Q: What is the target?

A: It is a CPCC family cysteine-rich protein from Chryseobacterium, possibly just one domain of it. The binder is a 68-residue minibinder. All structures and outcomes here are computed, so experiments might show something different.

Q: The target sequence is: MKDIFEFKASVDNDAYRFTEEIVDSFIAFIESKSVFWGGGYSENYIQGSICCDEKLYIDEEDLQNEIVAYFQKLNDNIEVEISIFGVPKIRFDYLQCFCCGYFTIEERGNYQICPVCFWEDDGGRELTKISSPNHMILKEGRENFSRFGACDERFVKYAIKNPEDKFKKGDL

The starting binder is: MERLKLDGDMEKVFRAFLQRMKQDYPDQFRKHSEALMAGPNDSEEIIRFFSKPENRELAEIYQDILSQ

Structure prediction before any mutation:
Amino acid sequence: MKDIFEFKASVDNDAYRFTEEIVDSFIAFIESKSVFWGGGYSENYIQGSICCDEKLYIDEEDLQNEIVAYFQKLNDNIEVEISIFGVPKIRFDYLQCFCCGYFTIEERGNYQICPVCFWEDDGGRELTKISSPNHMILKEGRENFSRFGACDERFVKYAIKNPEDKFKKGDL
Amino acid sequence: MERLKLDGDMEKVFRAFLQRMKQDYPDQFRKHSEALMAGPNDSEEIIRFFSKPENRELAEIYQDILSQ
Repeated sequence: MKDIFEFKASVDNDAYRFTEEIVDSFIAFIESKSVFWGGGYSENYIQGSICCDEKLYIDEEDLQNEIVAYFQKLNDNIEVEISIFGVPKIRFDYLQCFCCGYFTIEERGNYQICPVCFWEDDGGRELTKISSPNHMILKEGRENFSRFGACDERFVKYAIKNPEDKFKKGDL
Repeated sequence: MERLKLDGDMEKVFRAFLQRMKQDYPDQFRKHSEALMAGPNDSEEIIRFFSKPENRELAEIYQDILSQ
């Protein structure tokens, strides 16, 4: 299998939602073109890579236009972006983890565990205040992530290895 | 003879697994929701949980998540 391009179809508001039924129909559409989709979705987006058999000829521009037309027929508010493979995927609907800087948190202060660094989000932003669920100050968690890729050595082997392929990173 | 040391904080690892499963494997999360919600409370229970034959699919998903 070879990746031929990446795409993101997204909406900015609640006027349209990508339901499971819509995603299943999109998969059927993609497979009818002798290609496959690998990626993720939420209510606000569908994104990922389009791939095919190594030996299959695909008119990539024609396929890209068909995908754009497919989403535009569903709803005028859907924006479709096409990119050349090798550009990191970016999730747009997450909050920034205060430890590692990746946008991985669905809801602030809900004790979700960042998949990149394993920091448990208690909503705290103070660098020198002990974070009860993490048993350390945020500054230490950041230093640990910089050194070995997780907020605590115990969690290094459970952390995502290539977070830049799945999540946007911002400045802390 | 010393006791076998458990790896890391397995409670937190299991909670991270549940979070990832809910996000990335929603159908399987729903299928196993009762077992997952009534599931292990400590490290020994987590190991036993994934060792049970009825939880084979969950153990496979866990290995897939770890390989990412």

Where do they meet?

A: The binder's first helix lies across a surface formed by the target's strand residues Gln112, Ile113, Phe118 and Glu120, its helical residues Asn134, Arg154, Phe155 and Tyr158, and its loop residue Ile160. Each candidate is compared with the template, meaning the best design so far, which initially is the starting binder.

Q: How does predicted affinity change with Asp9 to Glu and Arg15 to Glu?

A: Predicted affinity falls. Both positions are in the binder's first helix. Asp9 rests against the target's Arg154 and Phe155 and forms a salt bridge with Arg154, while Arg15 lies against Ile113 and pairs with Glu120. The candidate has no reliable placement on the target. Glu15 would put an acid opposite an acid, a plausible cause, but the longer side chain at position 9 could also contribute.

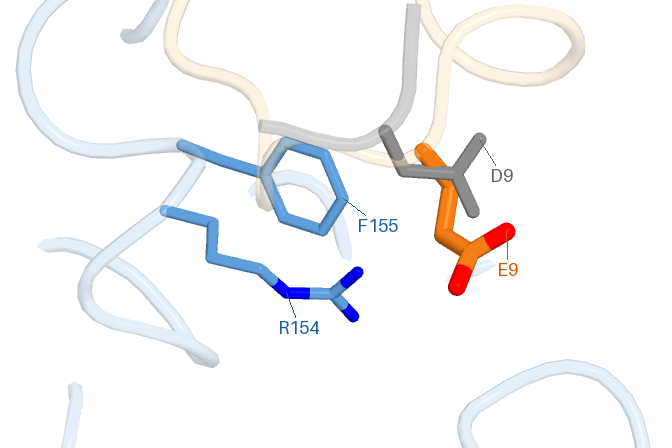
Asp9 to Glu is shown beside the target's Arg154 and Phe155, with the old side chain gray, the new one orange and target residues blue. Here and below, any dashes link polar atoms that lie close in one sampled model; the discussion ignores those that don't recur across predictions.

Q: Would the Asp27 to Ser variant bind less well than the template?

A: No, it is predicted to bind about as well. This position in the binder's second helix makes no lasting target contact with either side chain. The binder shifts its placement, but removing the charge brings no evident benefit, and the template stays.

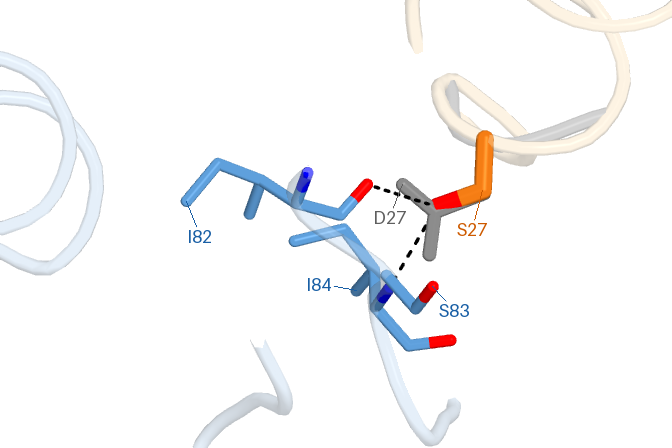
Asp27 to Ser is shown with the target's Ile82, Ser83 and Ile84.

Q: Imagine a binder that differs from the template only by Gln23 to Val. How would its affinity compare?

A: Its predicted affinity is lower. Gln23, in the binder's first helix, only grazes the target's Glu106, yet with valine the binding arrangement becomes uncertain. So faint a contact hardly explains that. Valine branches close to the backbone and suits helices less well than glutamine, which may matter here.

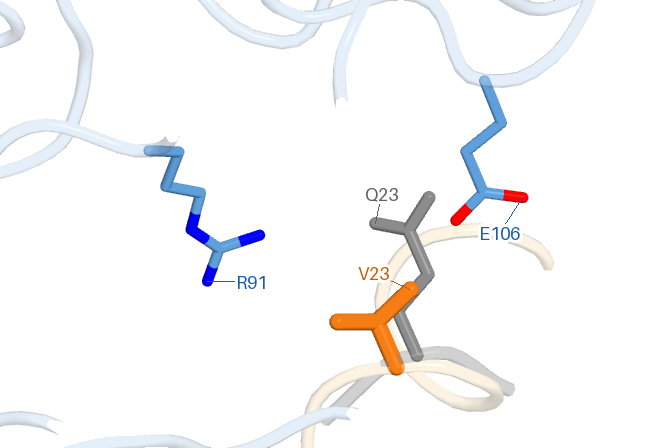
Gln23 to Val is shown with the target's Arg91 and Glu106.

Q: Weaker or stronger: the binder with Gln19 to Ile and Gln68 to Glu?

A: Weaker, by prediction. The binder's Gln19 nestles against the target's Gln112 and Ile113 and hydrogen-bonds to the Ile113 backbone, which an isoleucine side chain cannot do. Gln68, at the binder's tail, just brushes the target's Ala159, Ile160, Lys161 and Lys166. No dependable complex emerges. Losing the hydrogen bond is a reasonable suspect, though the two mutations are not separated.

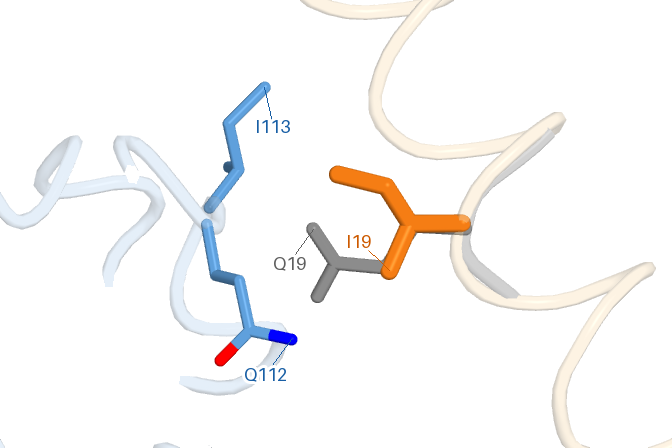
Gln19 to Ile is shown with the target's Gln112 and Ile113.

Q: How do Ala16 to Arg and Arg20 to Phe affect the favourability of binding?

A: Computed favourability goes down. In the first helix, the binder's Ala16 fits against the target's Ile113 and Phe118, and Arg20 leans on Ile160. The candidate cannot be positioned with confidence. A long, charged arginine may not fit the hydrophobic spot that alanine occupies, and a rigid ring may not substitute for the flexible Arg20. Either or both could be responsible.

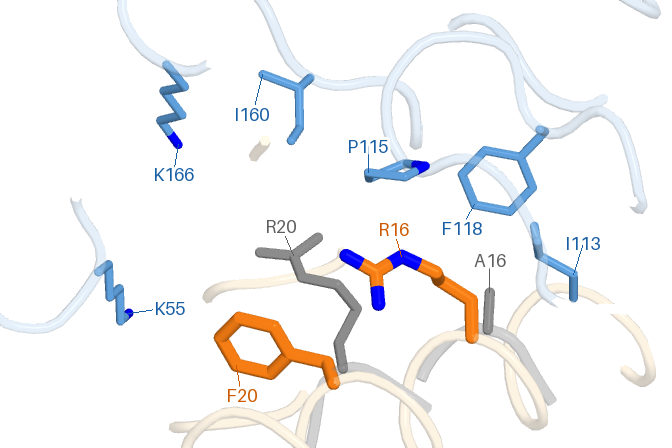
Ala16 to Arg and Arg20 to Phe are shown with target residues including Ile113, Pro115, Phe118 and Ile160.

Q: Is Asp24 to Arg a gain-of-affinity mutation?

A: No, predicted affinity is essentially unchanged. Neither side chain at this first-helix position holds a steady contact with the target, so the reversed charge apparently has little to act on. The starting binder remains the template.

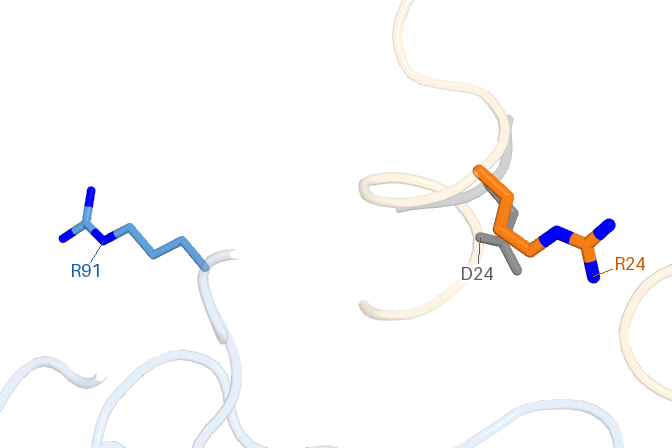
Asp24 to Arg is shown with the target's Arg91.

Q: What happens to predicted affinity with Lys12 to Leu and Gln19 to Asn?

A: It falls. The binder's Lys12 lies along the target's Ile113 and Phe155 and hydrogen-bonds to Asn134 and the Phe118 backbone. Leucine keeps the hydrocarbon character but cannot make those bonds. Asparagine keeps the amide of Gln19 but is a carbon shorter, so it may not reach the Ile113 backbone. The candidate finds no well-defined position, and the loss cannot be assigned to one mutation.

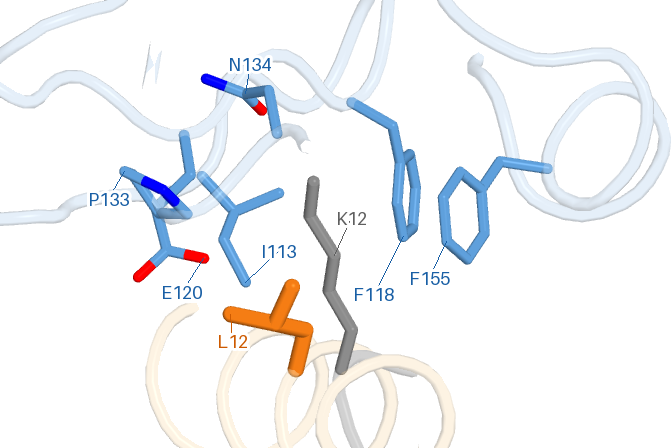
Lys12 to Leu is shown with target residues including Ile113, Phe118, Asn134 and Phe155.

Q: Would a variant with Asp7 to Lys and Lys12 to Leu bind less well?

A: Yes, it is expected to bind less well. Asp7 sits in a binder loop without a stable target contact, while Leu12 again gives up the lysine's hydrogen bonds. The docking is again uncertain. Both candidates carrying Leu12 fare worse, suggesting that the lysine's polar tip matters, although Leu12 never appears alone.

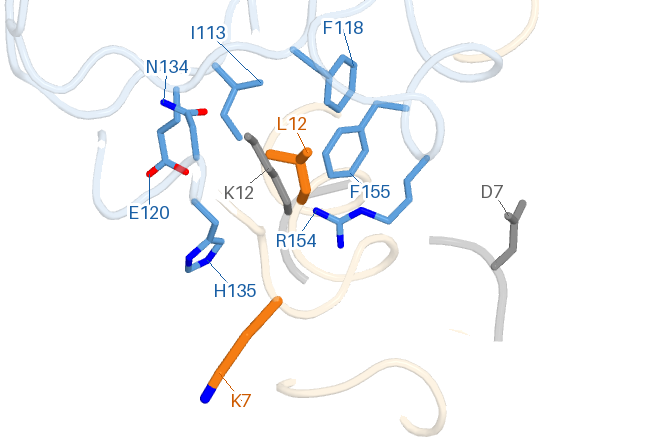
Lys12 to Leu and Asp7 to Lys are shown with target residues including Phe118, Asn134, Arg154 and Phe155.

Q: Suppose the only difference is Gln28 to Phe. How does affinity compare?

A: Predicted affinity is much higher, and this candidate becomes the template. Position 28, in the binder's second helix, has no persistent target contact before or after. Instead, the binder repositions: its Lys12 now also packs against the target's Phe118, its Gln23 settles against Glu106, and its Ile61 replaces Leu66 against Tyr158. The effect seems indirect. The aromatic ring might alter how the binder's helices sit together, but the contacts do not establish that.

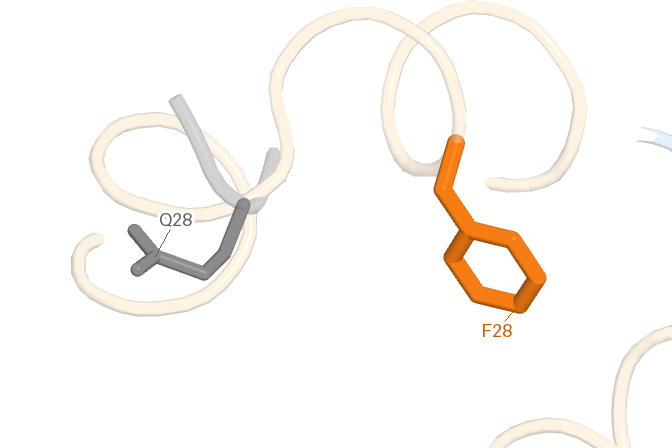
Gln28 to Phe is shown, with no target residue close enough to draw.

Q: Weaker or stronger with Glu44 to Lys?

A: Neither, in the prediction. This third-helix position of the binder stays out of steady contact with either charge. The binder moves somewhat without an advantage, and the Phe28 template stands.

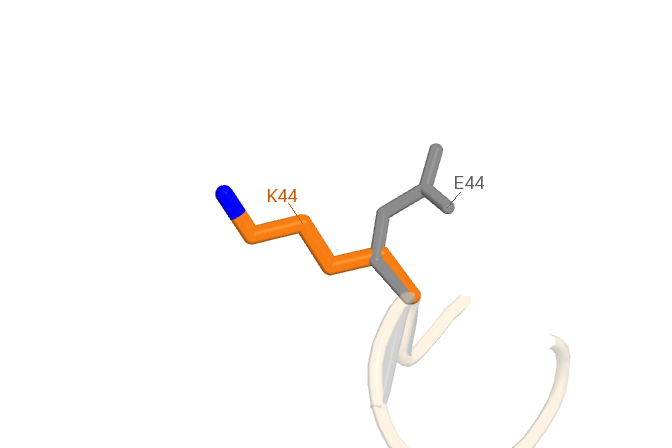
Glu44 to Lys is shown, with no target residue in range.

Q: How does Lys31 to Glu affect the favourability of binding?

A: Modelled favourability is about the same. Neither lysine nor glutamate at this spot in the binder's second helix consistently engages the target, which probably explains the tolerance. The mutation is not kept.

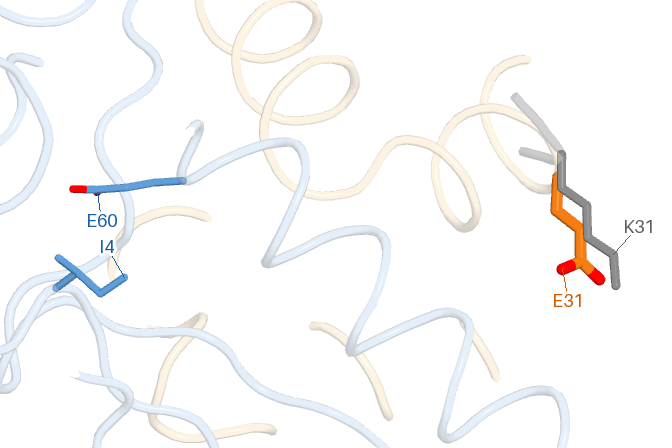
Lys31 to Glu is shown with the target's Ile4 and Glu60.

Q: Do Lys22 to Glu and Asp27 to Ser bring a gain in affinity?

A: No, predicted affinity stays about level. The binder's position 22 is in the helix that meets the target but has no lasting partner there, and position 27 again has none. The placement shifts, and the template is unchanged.

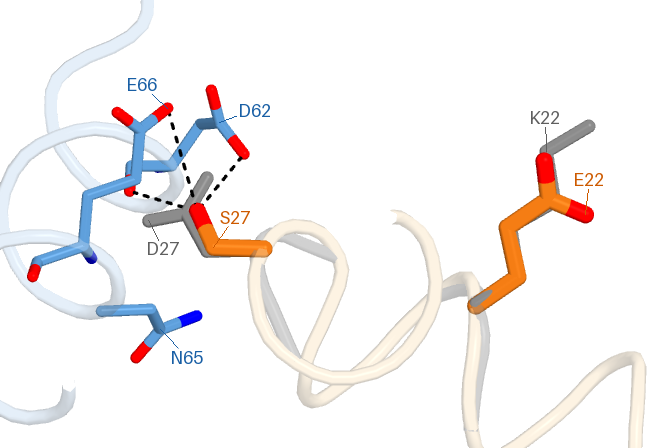
Asp27 to Ser and Lys22 to Glu are shown with the target's Asp62, Asn65 and Glu66.

Q: Describe the change in predicted affinity from Asp7 to Ser.

A: It holds steady, and the template stays. Neither residue in this binder loop keeps hold of the target. The acid therefore looks dispensable, adding some weight to the suspicion that Leu12 causes the decline when paired with Lys7.

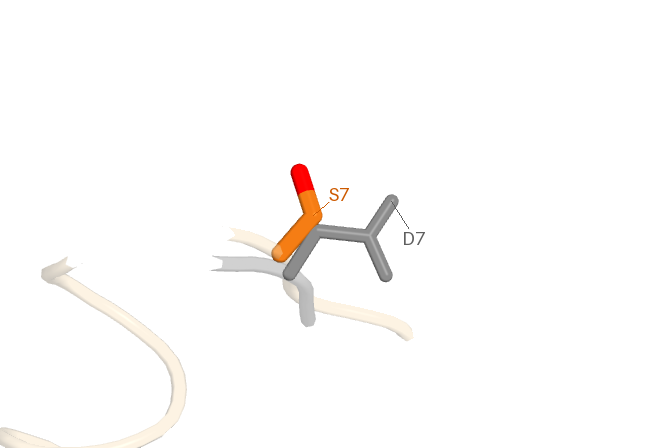
Asp7 to Ser is shown, with no target residue near enough to appear.

Q: Would a variant with Asp27 to Ser and Pro40 to Lys bind less well?

A: No, it is predicted to bind better, and both mutations join Phe28 in the template. Neither the binder's second-helix position 27 nor its loop position 40 contacts the target steadily, before or after. Elsewhere, the binder's Met10 gains packing against the target's Tyr158. Replacing proline could free the loop to adjust, and the pair also makes the binder more positive. Ser27 brings no gain in earlier candidates, which hints at Lys40, but the improvement may need both.

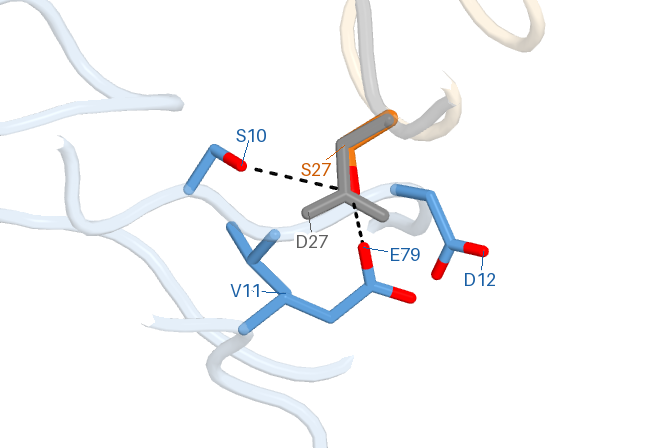
Asp27 to Ser is shown with the target's Ser10, Val11, Asp12 and Glu79.

Q: Imagine the template with Lys12 to His and Val13 to Pro. How would its affinity compare?

A: Predicted affinity is far lower. The binder's His12 keeps the packing on the target's Ile113, Phe118 and Phe155 and the bond to the Phe118 backbone. It also touches Glu120, but loses the hydrogen bond to Asn134. Pro13 meets Phe155 and Tyr158, as valine does.

The binder shifts, and its Asp9 stops packing against the target's Arg154. New contacts, from the binder's Tyr25 to Pro88 and from its Glu57 to the Lys161 backbone, do not compensate. Proline lacks the backbone hydrogen a helix uses, so it may distort the main binding helix, though its effect cannot be separated from that of His12.

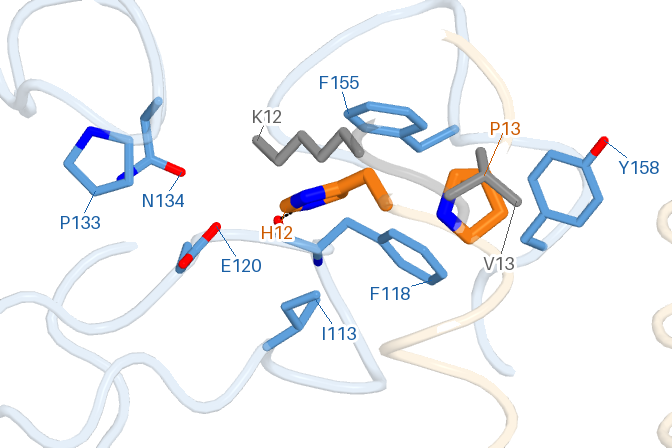
Lys12 to His and Val13 to Pro are shown with target residues including Phe118, Asn134, Phe155 and Tyr158.

Q: Weaker or stronger with Asp24 to Lys?

A: Weaker, as modelled. In this template, the binder's Asp24 forms a salt bridge with the target's Lys166, whereas Lys24 finds no steady partner. The binder moves, and its Gln23 trades the target's Glu106 for Tyr94. Its Arg20 also leaves the like-charged Lys166, but that relief is evidently insufficient. The earlier tolerance of Arg24 fits this picture: the starting binder has no salt bridge there to lose.

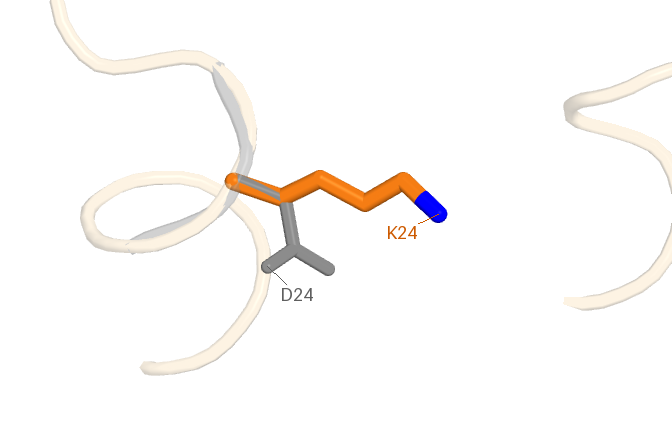
Asp24 to Lys is shown, with no target residue close enough to include.

Q: Which design is best overall?

A: The one carrying Asp27 to Ser, Gln28 to Phe and Pro40 to Lys. Its predicted binding is far better than the starting binder's, and its interface is modelled with confidence.

Its sequence is: MERLKLDGDMEKVFRAFLQRMKQDYPSFFRKHSEALMAGKNDSEEIIRFFSKPENRELAEIYQDILSQ

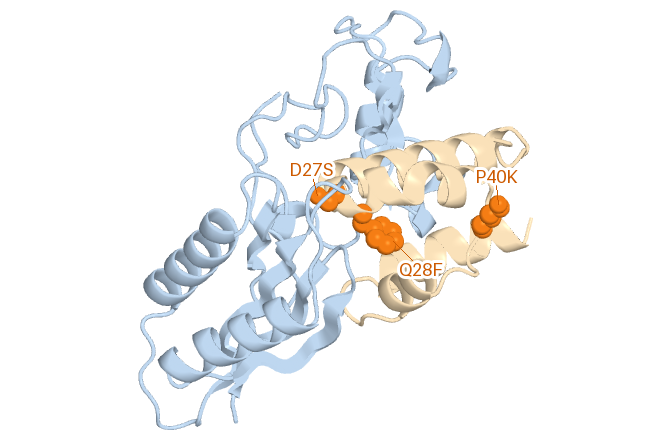
The whole final complex is shown with the target pale blue, the binder pale orange and the side chains that differ from the start as orange spheres.

Q: What does this target want from a binder?

A: The predictions favor an intact first helix with a nonpolar core of contacts: a small Ala16 against the target's Ile113 and Phe118, Val13 against Phe155 and Tyr158, and Met10 against Tyr158. Long polar side chains both pack and hydrogen-bond, with the binder's Lys12 reaching Asn134 and the Phe118 backbone, and Gln19 the Ile113 backbone. The binder's Arg20 rests on Pro115 and Ile160, and its Gln23 on Glu106.

Complementary charges surround these: the binder's Asp9, Arg15, Asp24 and Asp64 pair with the target's Arg154, Glu120, Lys166 and Lys157, respectively. From the fourth helix, Ile61 and Asp64 also flank the target's Tyr158.

The predictions disfavor Val23 and reversing a paired charge. Judging from combined mutations, they also disfavor bulk at position 16, proline within the binding helix, and replacing Lys12 or Gln19 with shorter or nonpolar residues. The favored changes, Phe28 and the pair of Ser27 and Lys40, lie outside the contact surface and may help by adjusting how the binder presents it.